Mutating an antibody Fv against a Chitinophaga TPR repeat-containing protein

An arginine on a helix stood out in the site, as the target's only salt-bridge partner for the starting antibody. The target was a TPR repeat-containing protein from Chitinophaga, possibly a single domain of it.

Target sequence: MLNMVLELSPNDGVAYNNRGYVKYKKNDLKEALKDIERAIKYYPANSYAFRNRALIYFAMKQPDKACVDLQRAIQLGFTPMYGNEVQELLEKHCLLNGTH

Starting Fv: VH: DVQLQESGPSLVKPSQTLSLTCSVTGDDIKYQLWSWIRKFPGNRLEYMGFVNNKGVTDYNPSLKSRISITRDTSKNQYYLDLNSVTTEDTATYYCANLDSGYWGQGTLVTVSA VL: DIVLTQSPATLSVTPGNSVSLSCRASQSVITALHWYQQKSHESPRLLIKYADELESGIPSRFSGSGSGTDFTLSINSVETEDFGMYFCQQGYRSPFTFGGGTKLEIK

A model of the two together, with the target as the first chain:
Amino acid sequence: MLNMVLELSPNDGVAYNNRGYVKYKKNDLKEALKDIERAIKYYPANSYAFRNRALIYFAMKQPDKACVDLQRAIQLGFTPMYGNEVQELLEKHCLLNGTH
Amino acid sequence: DVQLQESGPSLVKPSQTLSLTCSVTGDDIKYQLWSWIRKFPGNRLEYMGFVNNKGVTDYNPSLKSRISITRDTSKNQYYLDLNSVTTEDTATYYCANLDSGYWGQGTLVTVSA
Amino acid sequence: DIVLTQSPATLSVTPGNSVSLSCRASQSVITALHWYQQKSHESPRLLIKYADELESGIPSRFSGSGSGTDFTLSINSVETEDFGMYFCQQGYRSPFTFGGGTKLEIK
């Protein structure tokens, strides 16, 4: 389904975000990252795409990049739209606002 | 290519509202974050705020009670309103996309009696 | 607010020599630190984003490094077109903030 949507609308940032998340759930991390990077290219204000890329970076053992993306998701208004998940991940994994 | 252009008055009297428009061509503003930045005499840059595609704003706390950033996606324009200006608000004002690095040319606004 | 302190305030260099410009943050910004050049009568020009990612169209003599609180912009073999102001900017926490700038000038 998502592959066919992208064949018809190759610049659909929402479709890339959704396909990237599916690939992440299947542990196809490199291909998931490629899709999420395209999602951000076409829809850089999408807070959910940064949340998804952070999850991918955590799975790839790149927590610094994940933490930058989580903060970006907050800046883009993730919490009022989707709840506290990103805030909780920041608190758990990112030593809260650079208090290392 | 994306182009940003500021427009508005170059002279504003103290206590008045400074109102500026940013016109964007070459991209649709509904998918991006669009910011206002000002540069004071002496080369100090200050982030003023942004607005996103859902109307969510972020304002520098130093300006919170005075600033409003709005958008009109049908005109592909962003707006800055800064209330109750003083001579301390004299600066060059830029609209910018800080993620892509596109900036307008800047407009000097002088606050003077 | 996260304060960015740039040093030196002015850096005089003979073209062909290499320089390093420093930006120090008052608290960690991880890698969310960006570098701009601004020449007289021009708008700021993004050079480096996320500490070390060179923007498209920026000459490879520019490079960035650092993470956390200490960041460096390096210019290898300075050219006459490189003279002007350089600013760092953090995008980690609102309000986003800029450093006070380093003026790169001909020796």
């Amino acid at each position: 389904m998502l592959n066919m949507v992208l064949e018809l609308s190759p610049n659909d940032g929402v479709a890339y975000n959704n396909r990237g998340y599916v690939k992440y759930k299947k542990n196809d991390l490199k291909e998931a990252l490629k899709d999420i990077e395209r999602a951000i290219k076409y829809y850089p204000a999408n807070s959910y795409a940064f949340r998804n890329r952070a999850l991918i970076y955590f799975a790839m053992k790149q927590p610094d990049k994940a933490c930058v993306d989580l903060q970006r998701a907050i800046q883009l208004g993730f919490t009022p739209m989707y709840g506290n998940e990103v805030q909780e991940l920041l608190e758990k994994h990112c030593l809260l606002n650079g208090t290392h | 290519d994306v182009q940003l252009q500021e427009s508005g008055p170059s002279l504003v009297k103290p206590s008045q509202t400074l109102s500026l428009t940013c016109s964007v061509t070459g991209d649709d503003i509904k998918y991006q974050l669009w910011s206002w930045i000002r540069k004071f005499p002496g080369n100090r840059l200050e982030y003023m705020g942004f607005v996103n595609n859902k109307g969510v704003t972020d304002y520098n706390p130093s300006l919170k009670s005075r600033i409003s950033i709005t958008r009109d996606t049908s005109k592909n324009q962003y707006y800055l309103d800064l209330n109750s200006v003083t001579t301390e608000d004299t600066a060059t004002y830029y609209c910018a996309n800080l993620d892509s690095g596109y900036w307008g040319q800047g407009t000097l606004v002088t606050v003077s009696a | 607010d996260i304060v960015l302190t740039q040093s030196p305030a002015t850096l005089s260099v003979t073209p062909g020599n290499s320089v390093s410009l420093s930006c120090r943050a008052s608290q960690s910004v991880i890698t969310a630190l960006h570098w701009y050049q601004q020449k007289s009568h021009e708008s700021p020009r993004l050079l480096i984003k996320y500490a070390d990612e060179l923007e498209s169209g920026i000459p490879s003599r520019f490079s960035g490094s650092g993470s956390g609180t200490d960041f460096t912009l390096s210019i290898n073999s300075v050219e006459t077109e490189d003279f002007g102001m350089y600013f760092c900017q953090q995008g980690y926490r609102s309000p986003f903030t800029f450093g006070g700038g380093t003026k790169l000038e001909i020796k």

Every structure here was predicted, and every outcome came from comparing computed interfaces, with nothing measured. Binder residues are marked VH or VL and numbered sequentially along each chain, without an antibody numbering scheme.

At the start, VH D99 paired with that arginine, target R72. The VH loops also covered target Y43, P44, A45, L76 and M81, while the VL loops lay along target D64, V68, Q71 and Q75 and reached N97.

Step 1. Comment attached to VL R93L, in CDR-L3: it seemed not to matter for predicted binding. The arginine had hydrogen bonded to target N97, whereas the leucine packed against target Q71. One contact apparently paid for the other, and the parent sequence was kept.

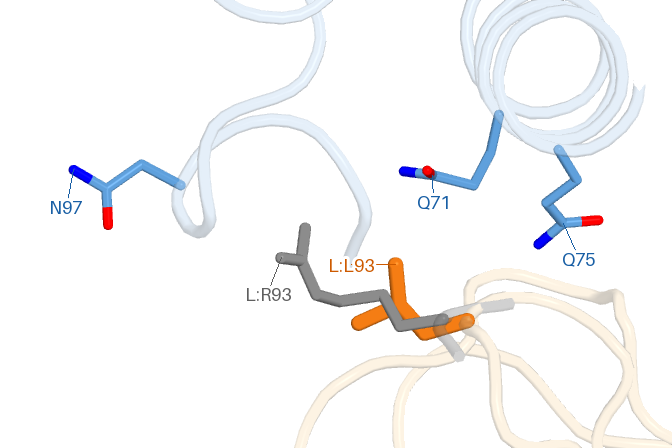
VL R93L, with the old side chain in gray, the new one in orange, and target Q71, Q75 and N97 in blue. The close-ups each come from a single predicted structure, whose polar contacts are dashed; only those that persist from model to model count as bonds in the text.

Step 2. With VL I30L installed in CDR-L1, the Fv was predicted to be a superior binder. Isoleucine had rested on target D64 and V68, and leucine rested on C67 and V68. Moving the branch one carbon outward probably fitted the same hydrophobic bulk better to this helix. This became the parent sequence.

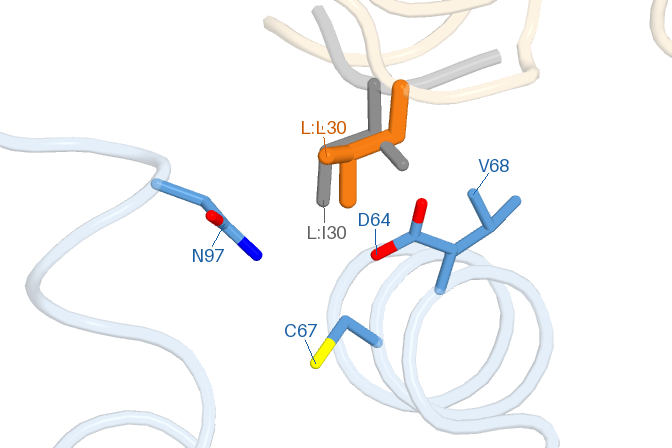
VL I30L beside target D64, C67 and V68.

Step 3. Computationally, the binder carrying VL Y92H and VL F96L bound very unfavorably compared with the parent sequence. In CDR-L3, the tyrosine had covered target V68 and Q71, with a backbone hydrogen bond to Q75, and the phenylalanine had lain against Q75. The variant could not be placed reliably. Lost aromatic surface was a plausible cause, though neither mutation could be blamed alone. Both were dropped.

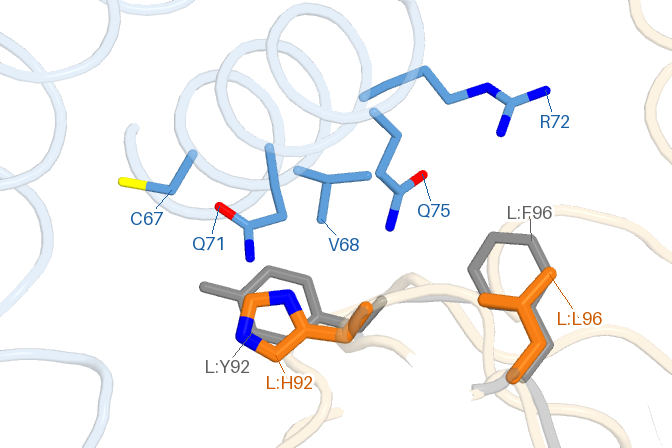
VL Y92H and VL F96L with target V68, Q71 and Q75.

Step 4. Logged VH D99T in CDR-H3 with VL Y50R in CDR-L2. Predicted affinity for the target: much worsened. The aspartate had paired with target R72 and the tyrosine had packed against target V68, but no trustworthy complex emerged for the variant. Removing an acid near an arginine and putting a charge beside a valine could each have hurt. The parent sequence stood.

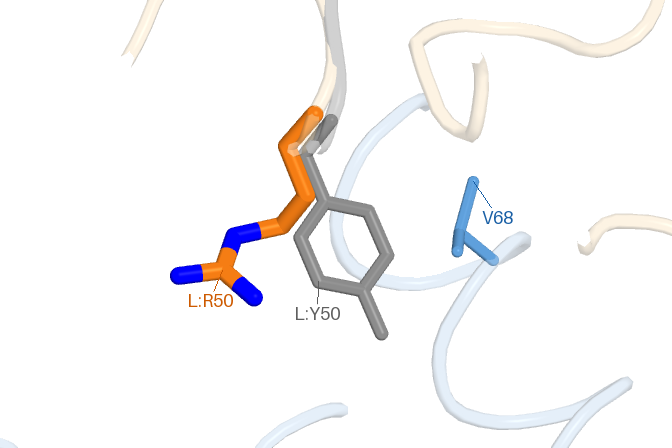
VL Y50R near target V68, with the variant laid onto the parent pose.

Step 5. For this binder, VH Y31R together with VH K54V helped modelled binding. In CDR-H1, the arginine kept the tyrosine's packing on target Y43 and its backbone-to-backbone hydrogen bond with A45, and added a bond to the Y42 backbone. In CDR-H2, valine touched target M81 as lysine had. Nearby, VH N52 gained a hydrogen bond to the target Q75 backbone, and VH N53 packed against target A45 and bonded to its backbone. The richer network may have explained the gain, which belonged to the pair. Both were carried forward.

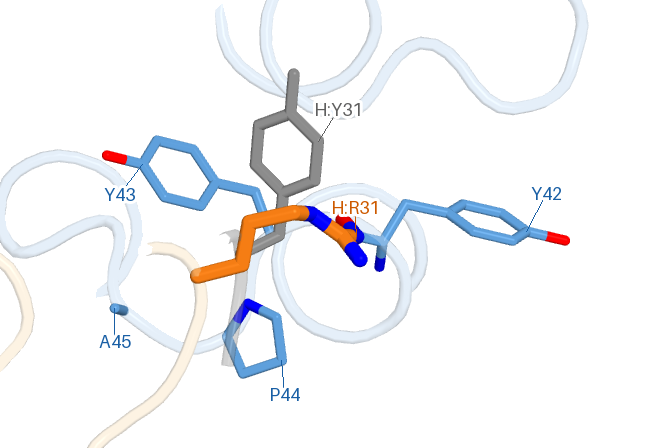
VH Y31R with target Y42, Y43, P44 and A45.

Step 6. Tagged VH V56Q, in CDR-H2; the binder was now expected to bind the target more readily. Valine had made no lasting contact, while the longer glutamine reached target P80. That extra reach seemed to outweigh the loss of packing between VH N53 and target A45. The mutation joined the parent sequence.

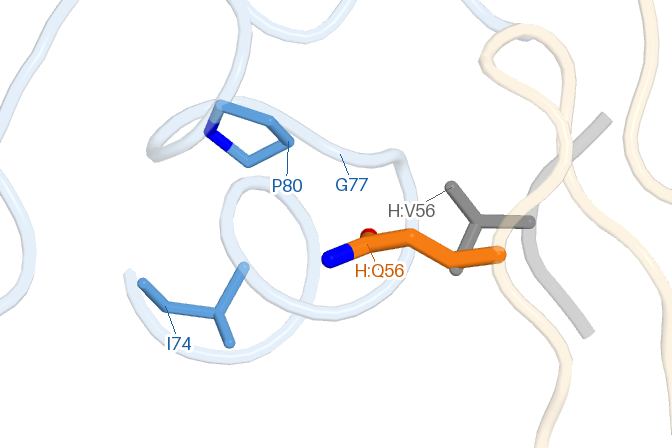
VH V56Q near target I74, G77 and P80.

Step 7. Comment attached to VL F96W: it seemed to make no difference to computed binding. Either ring packed against target Q75, but VL Y92 lost its backbone hydrogen bond to that glutamine. There was apparently room for a larger aromatic, with no net benefit. The parent sequence was unchanged.

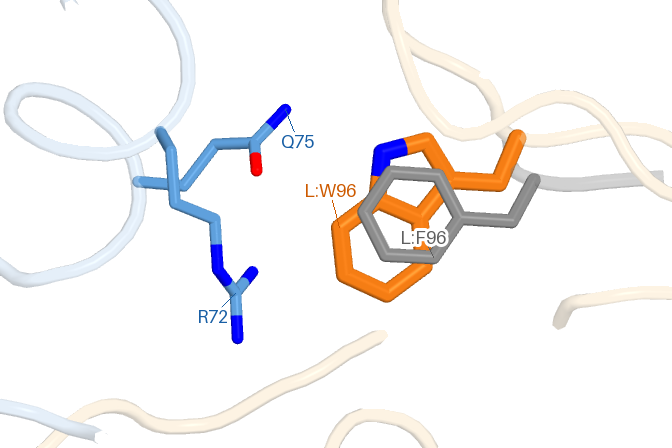
VL F96W beside target R72 and Q75.

Step 8. With VH D99G and VL R93Y installed, the Fv was predicted to be a far inferior binder. In the parent sequence, the aspartate bridged to target R72 and the arginine bonded to the backbone of target L96. The variant's placement was too uncertain for contacts to explain the result, although glycine might have loosened CDR-H3. Neither mutation was kept.

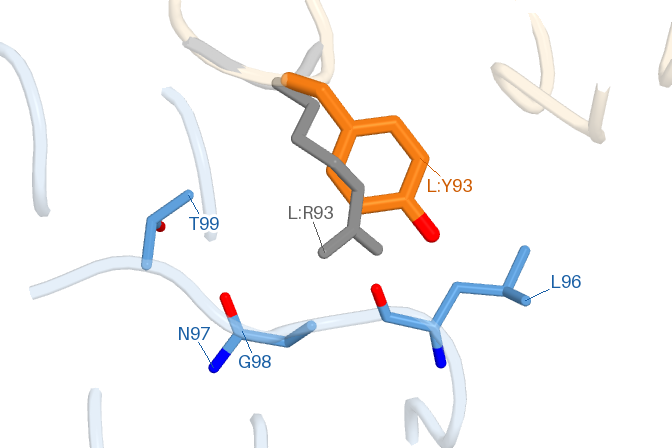
VL R93Y near target L96 and N97, with the variant laid onto the parent pose.

Step 9. Computationally, the binder carrying VL Y92F bound comparably to the parent sequence. Phenylalanine gave up contact with target L96 but preserved the packing on V68 and Q71 and the backbone hydrogen bonds to Q71 and Q75. The hydroxyl therefore looked dispensable. With nothing gained, tyrosine stayed.

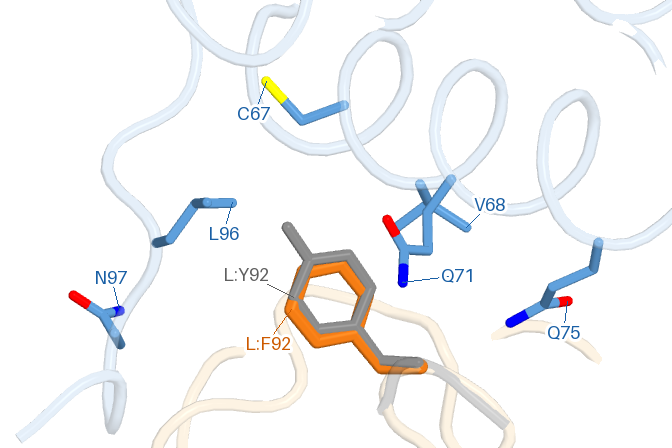
VL Y92F with target V68, Q71, Q75 and L96.

Step 10. Logged VH L33G, in CDR-H1, with VL R93S. Modelled affinity: sharply worsened. Leucine had packed against target L76, whereas glycine only grazed A45. Serine lost the arginine's bond to the target L96 backbone and found no stable substitute. The binder shifted, and VH F50 and VH Q56 came away from target Q75 and P80, respectively. A hydrophobic gap may have unsettled the interface, but the two mutations were not separated. Both were discarded.

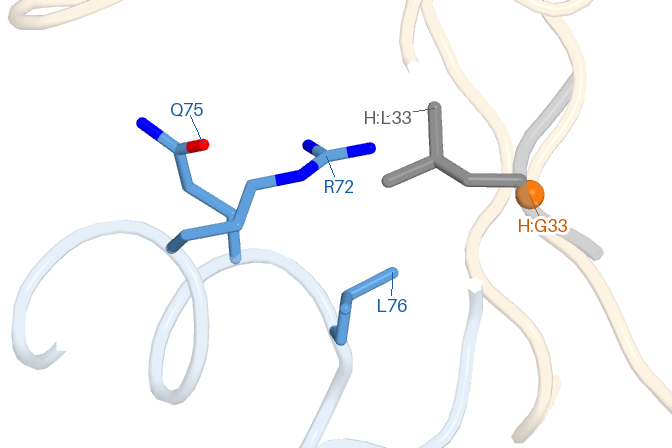
VH L33G near target R72, Q75 and L76.

Step 11. For this binder, VH D99P with VH S100N greatly hindered predicted binding. The Fv sat in a different pose, with proline against target Q75 and the salt bridge to R72 gone. Serine had brushed target P44, and asparagine held no consistent contact. Proline restricts the backbone, so the pair may have reshaped CDR-H3. The parent sequence was retained.

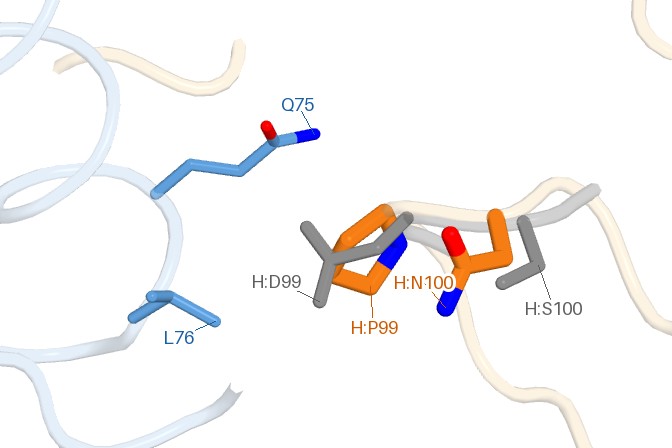
VH D99P and VH S100N near target Q75 and L76, with the old binder laid onto the new pose.

Step 12. Tagged VL T31W, in CDR-L1; the binder was now expected to bind much less readily. Threonine had only skimmed target K65 and V68, while tryptophan packed against D64 and K65. VH L33 gained packing on target Q75, as did VH N53 on target A45. However, VL A32 left target V68, and VL Y92 lost its backbone hydrogen bond to target Q71. The bulky ring probably pushed VL away from more valuable contacts, and it was not kept.

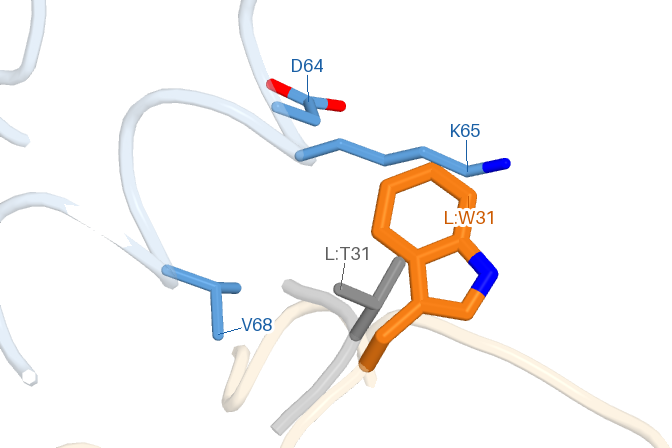
VL T31W beside target D64, K65 and V68.

Step 13. Comment attached to VH R31G plus VL L30E: the pair seemed to hurt predicted binding badly. The arginine had lain on target Y43, and the leucine on target D64, V68 and L96. No dependable pose was found for the variant. Glycine removed a packing side chain, and glutamate would have faced an acid and two hydrophobic residues, so either could have been responsible. Both were dropped.

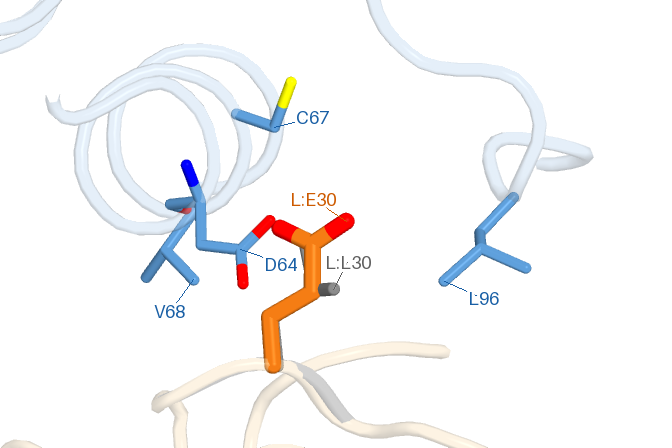
VL L30E near target D64, V68 and L96, with the variant laid onto the parent pose.

Step 14. With VH N53P and VL F96W installed, the Fv was modelled as a superior binder. In CDR-H2, the asparagine's hydrogen bond to the target A45 backbone gave way to proline packing on target L76. Tryptophan again lay on target Q75, and VL Y92 again lost its bond there. Since VL F96W alone had been neutral on the same parent sequence, the gain probably came from the proline's hydrophobic contact or rigidity, perhaps in concert with the tryptophan. Both were carried forward.

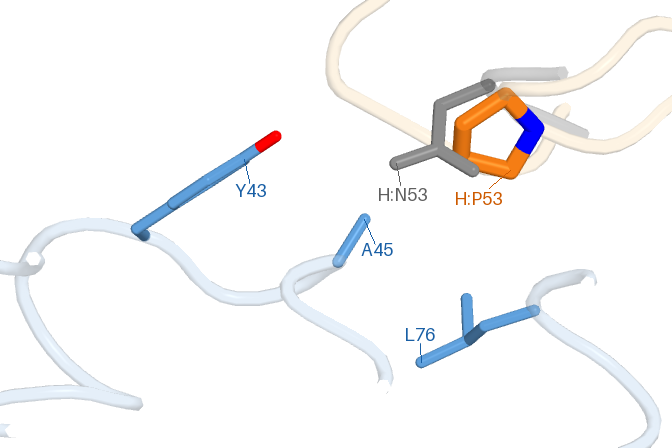
VH N53P with target Y43, A45 and L76.

Step 15. Computationally, the binder carrying VH D99N bound about as well as the parent sequence. The salt bridge disappeared, but asparagine still packed against target R72. A neutral side chain of similar shape apparently sufficed, which suggested that lost charge alone did not explain steps 4, 8 and 11. Aspartate stayed.

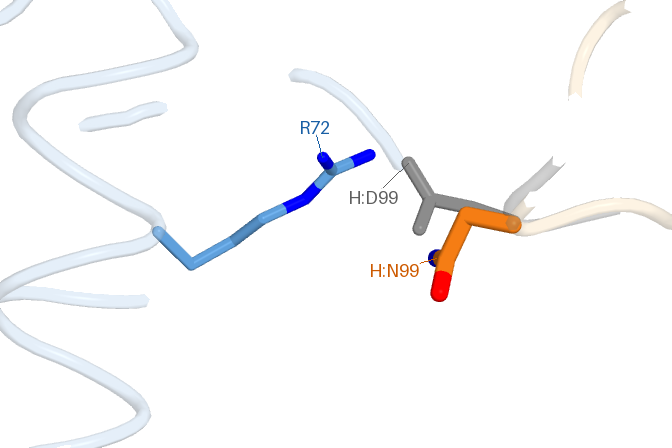
VH D99N beside target R72.

Step 16. Logged VH R31E with VH L33V. Computed affinity: worsened. Glutamate hydrogen bonded to target Y43, but lacked the arginine's packing there and its bond to the Y42 backbone. Leucine had covered target Q75 and L76, whereas valine scarcely reached R72 and L76. Both shorter side chains seemed to thin the CDR-H1 contact, in unknown shares, and neither was kept.

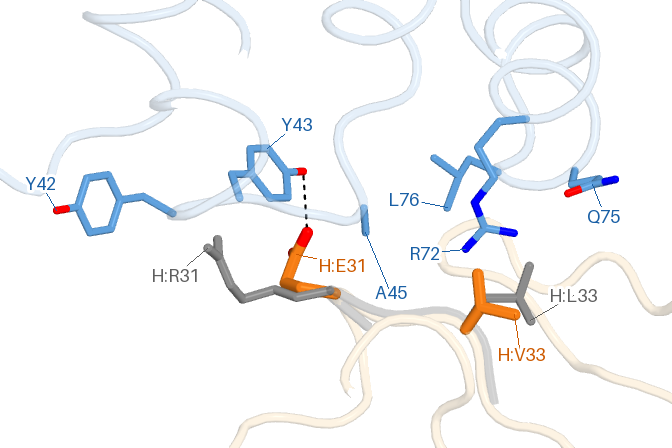
VH R31E and VH L33V with target Y42, Y43, R72, Q75 and L76.

Step 17. For this binder, VH F50W in CDR-H2 was predicted to be binding-neutral. Tryptophan rested on target Q75 just as phenylalanine had, so the smaller ring probably supplied the useful surface already. The parent sequence stood.

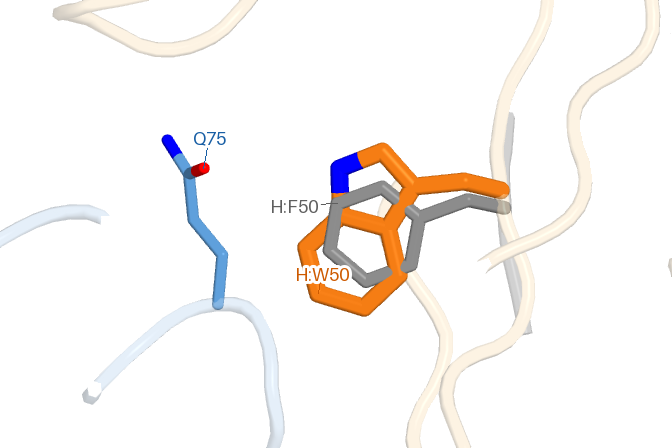
VH F50W beside target Q75.

The best design was the one from step 14, carrying VH Y31R, N53P, K54V and V56Q with VL I30L and F96W. Its interface was modelled with confidence, and it was predicted to bind far better than the starting Fv.

Final Fv: VH: DVQLQESGPSLVKPSQTLSLTCSVTGDDIKRQLWSWIRKFPGNRLEYMGFVNPVGQTDYNPSLKSRISITRDTSKNQYYLDLNSVTTEDTATYYCANLDSGYWGQGTLVTVSA VL: DIVLTQSPATLSVTPGNSVSLSCRASQSVLTALHWYQQKSHESPRLLIKYADELESGIPSRFSGSGSGTDFTLSINSVETEDFGMYFCQQGYRSPWTFGGGTKLEIK

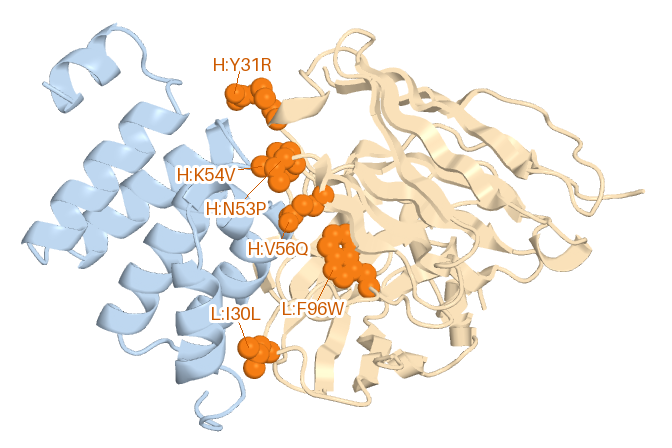
The whole final complex, with the target in pale blue, the binder in pale orange and the side chains that differ from the start as orange spheres.

Overall, the predictions favored close packing along the target helix from V68 to L76. Around target Q75, phenylalanine or tryptophan served at VH 50 and VL 96, supported by hydrogen bonds from VH N52 and the VL G91 backbone. Target L76 suited leucine at VH 33 and proline at VH 53. Around target V68, the favored set was leucine at VL 30, tyrosine or phenylalanine at VL 92, and the original VL A32 and Y50. Opposite target R72, VH 99 could be aspartate or asparagine. At the edges, the predictions favored glutamine at VH 56 to reach target P80, and arginine at VH 31 against target Y42 and Y43, introduced together with valine at VH 54.

The clearest thing to avoid was tryptophan's bulk at VL 31. The other warnings came only from paired mutations: shortening VH 31 or VH 33, putting glutamate at VL 30 or arginine at VL 50, shrinking VL 92 and VL 96 together, and placing threonine, glycine or proline at VH 99.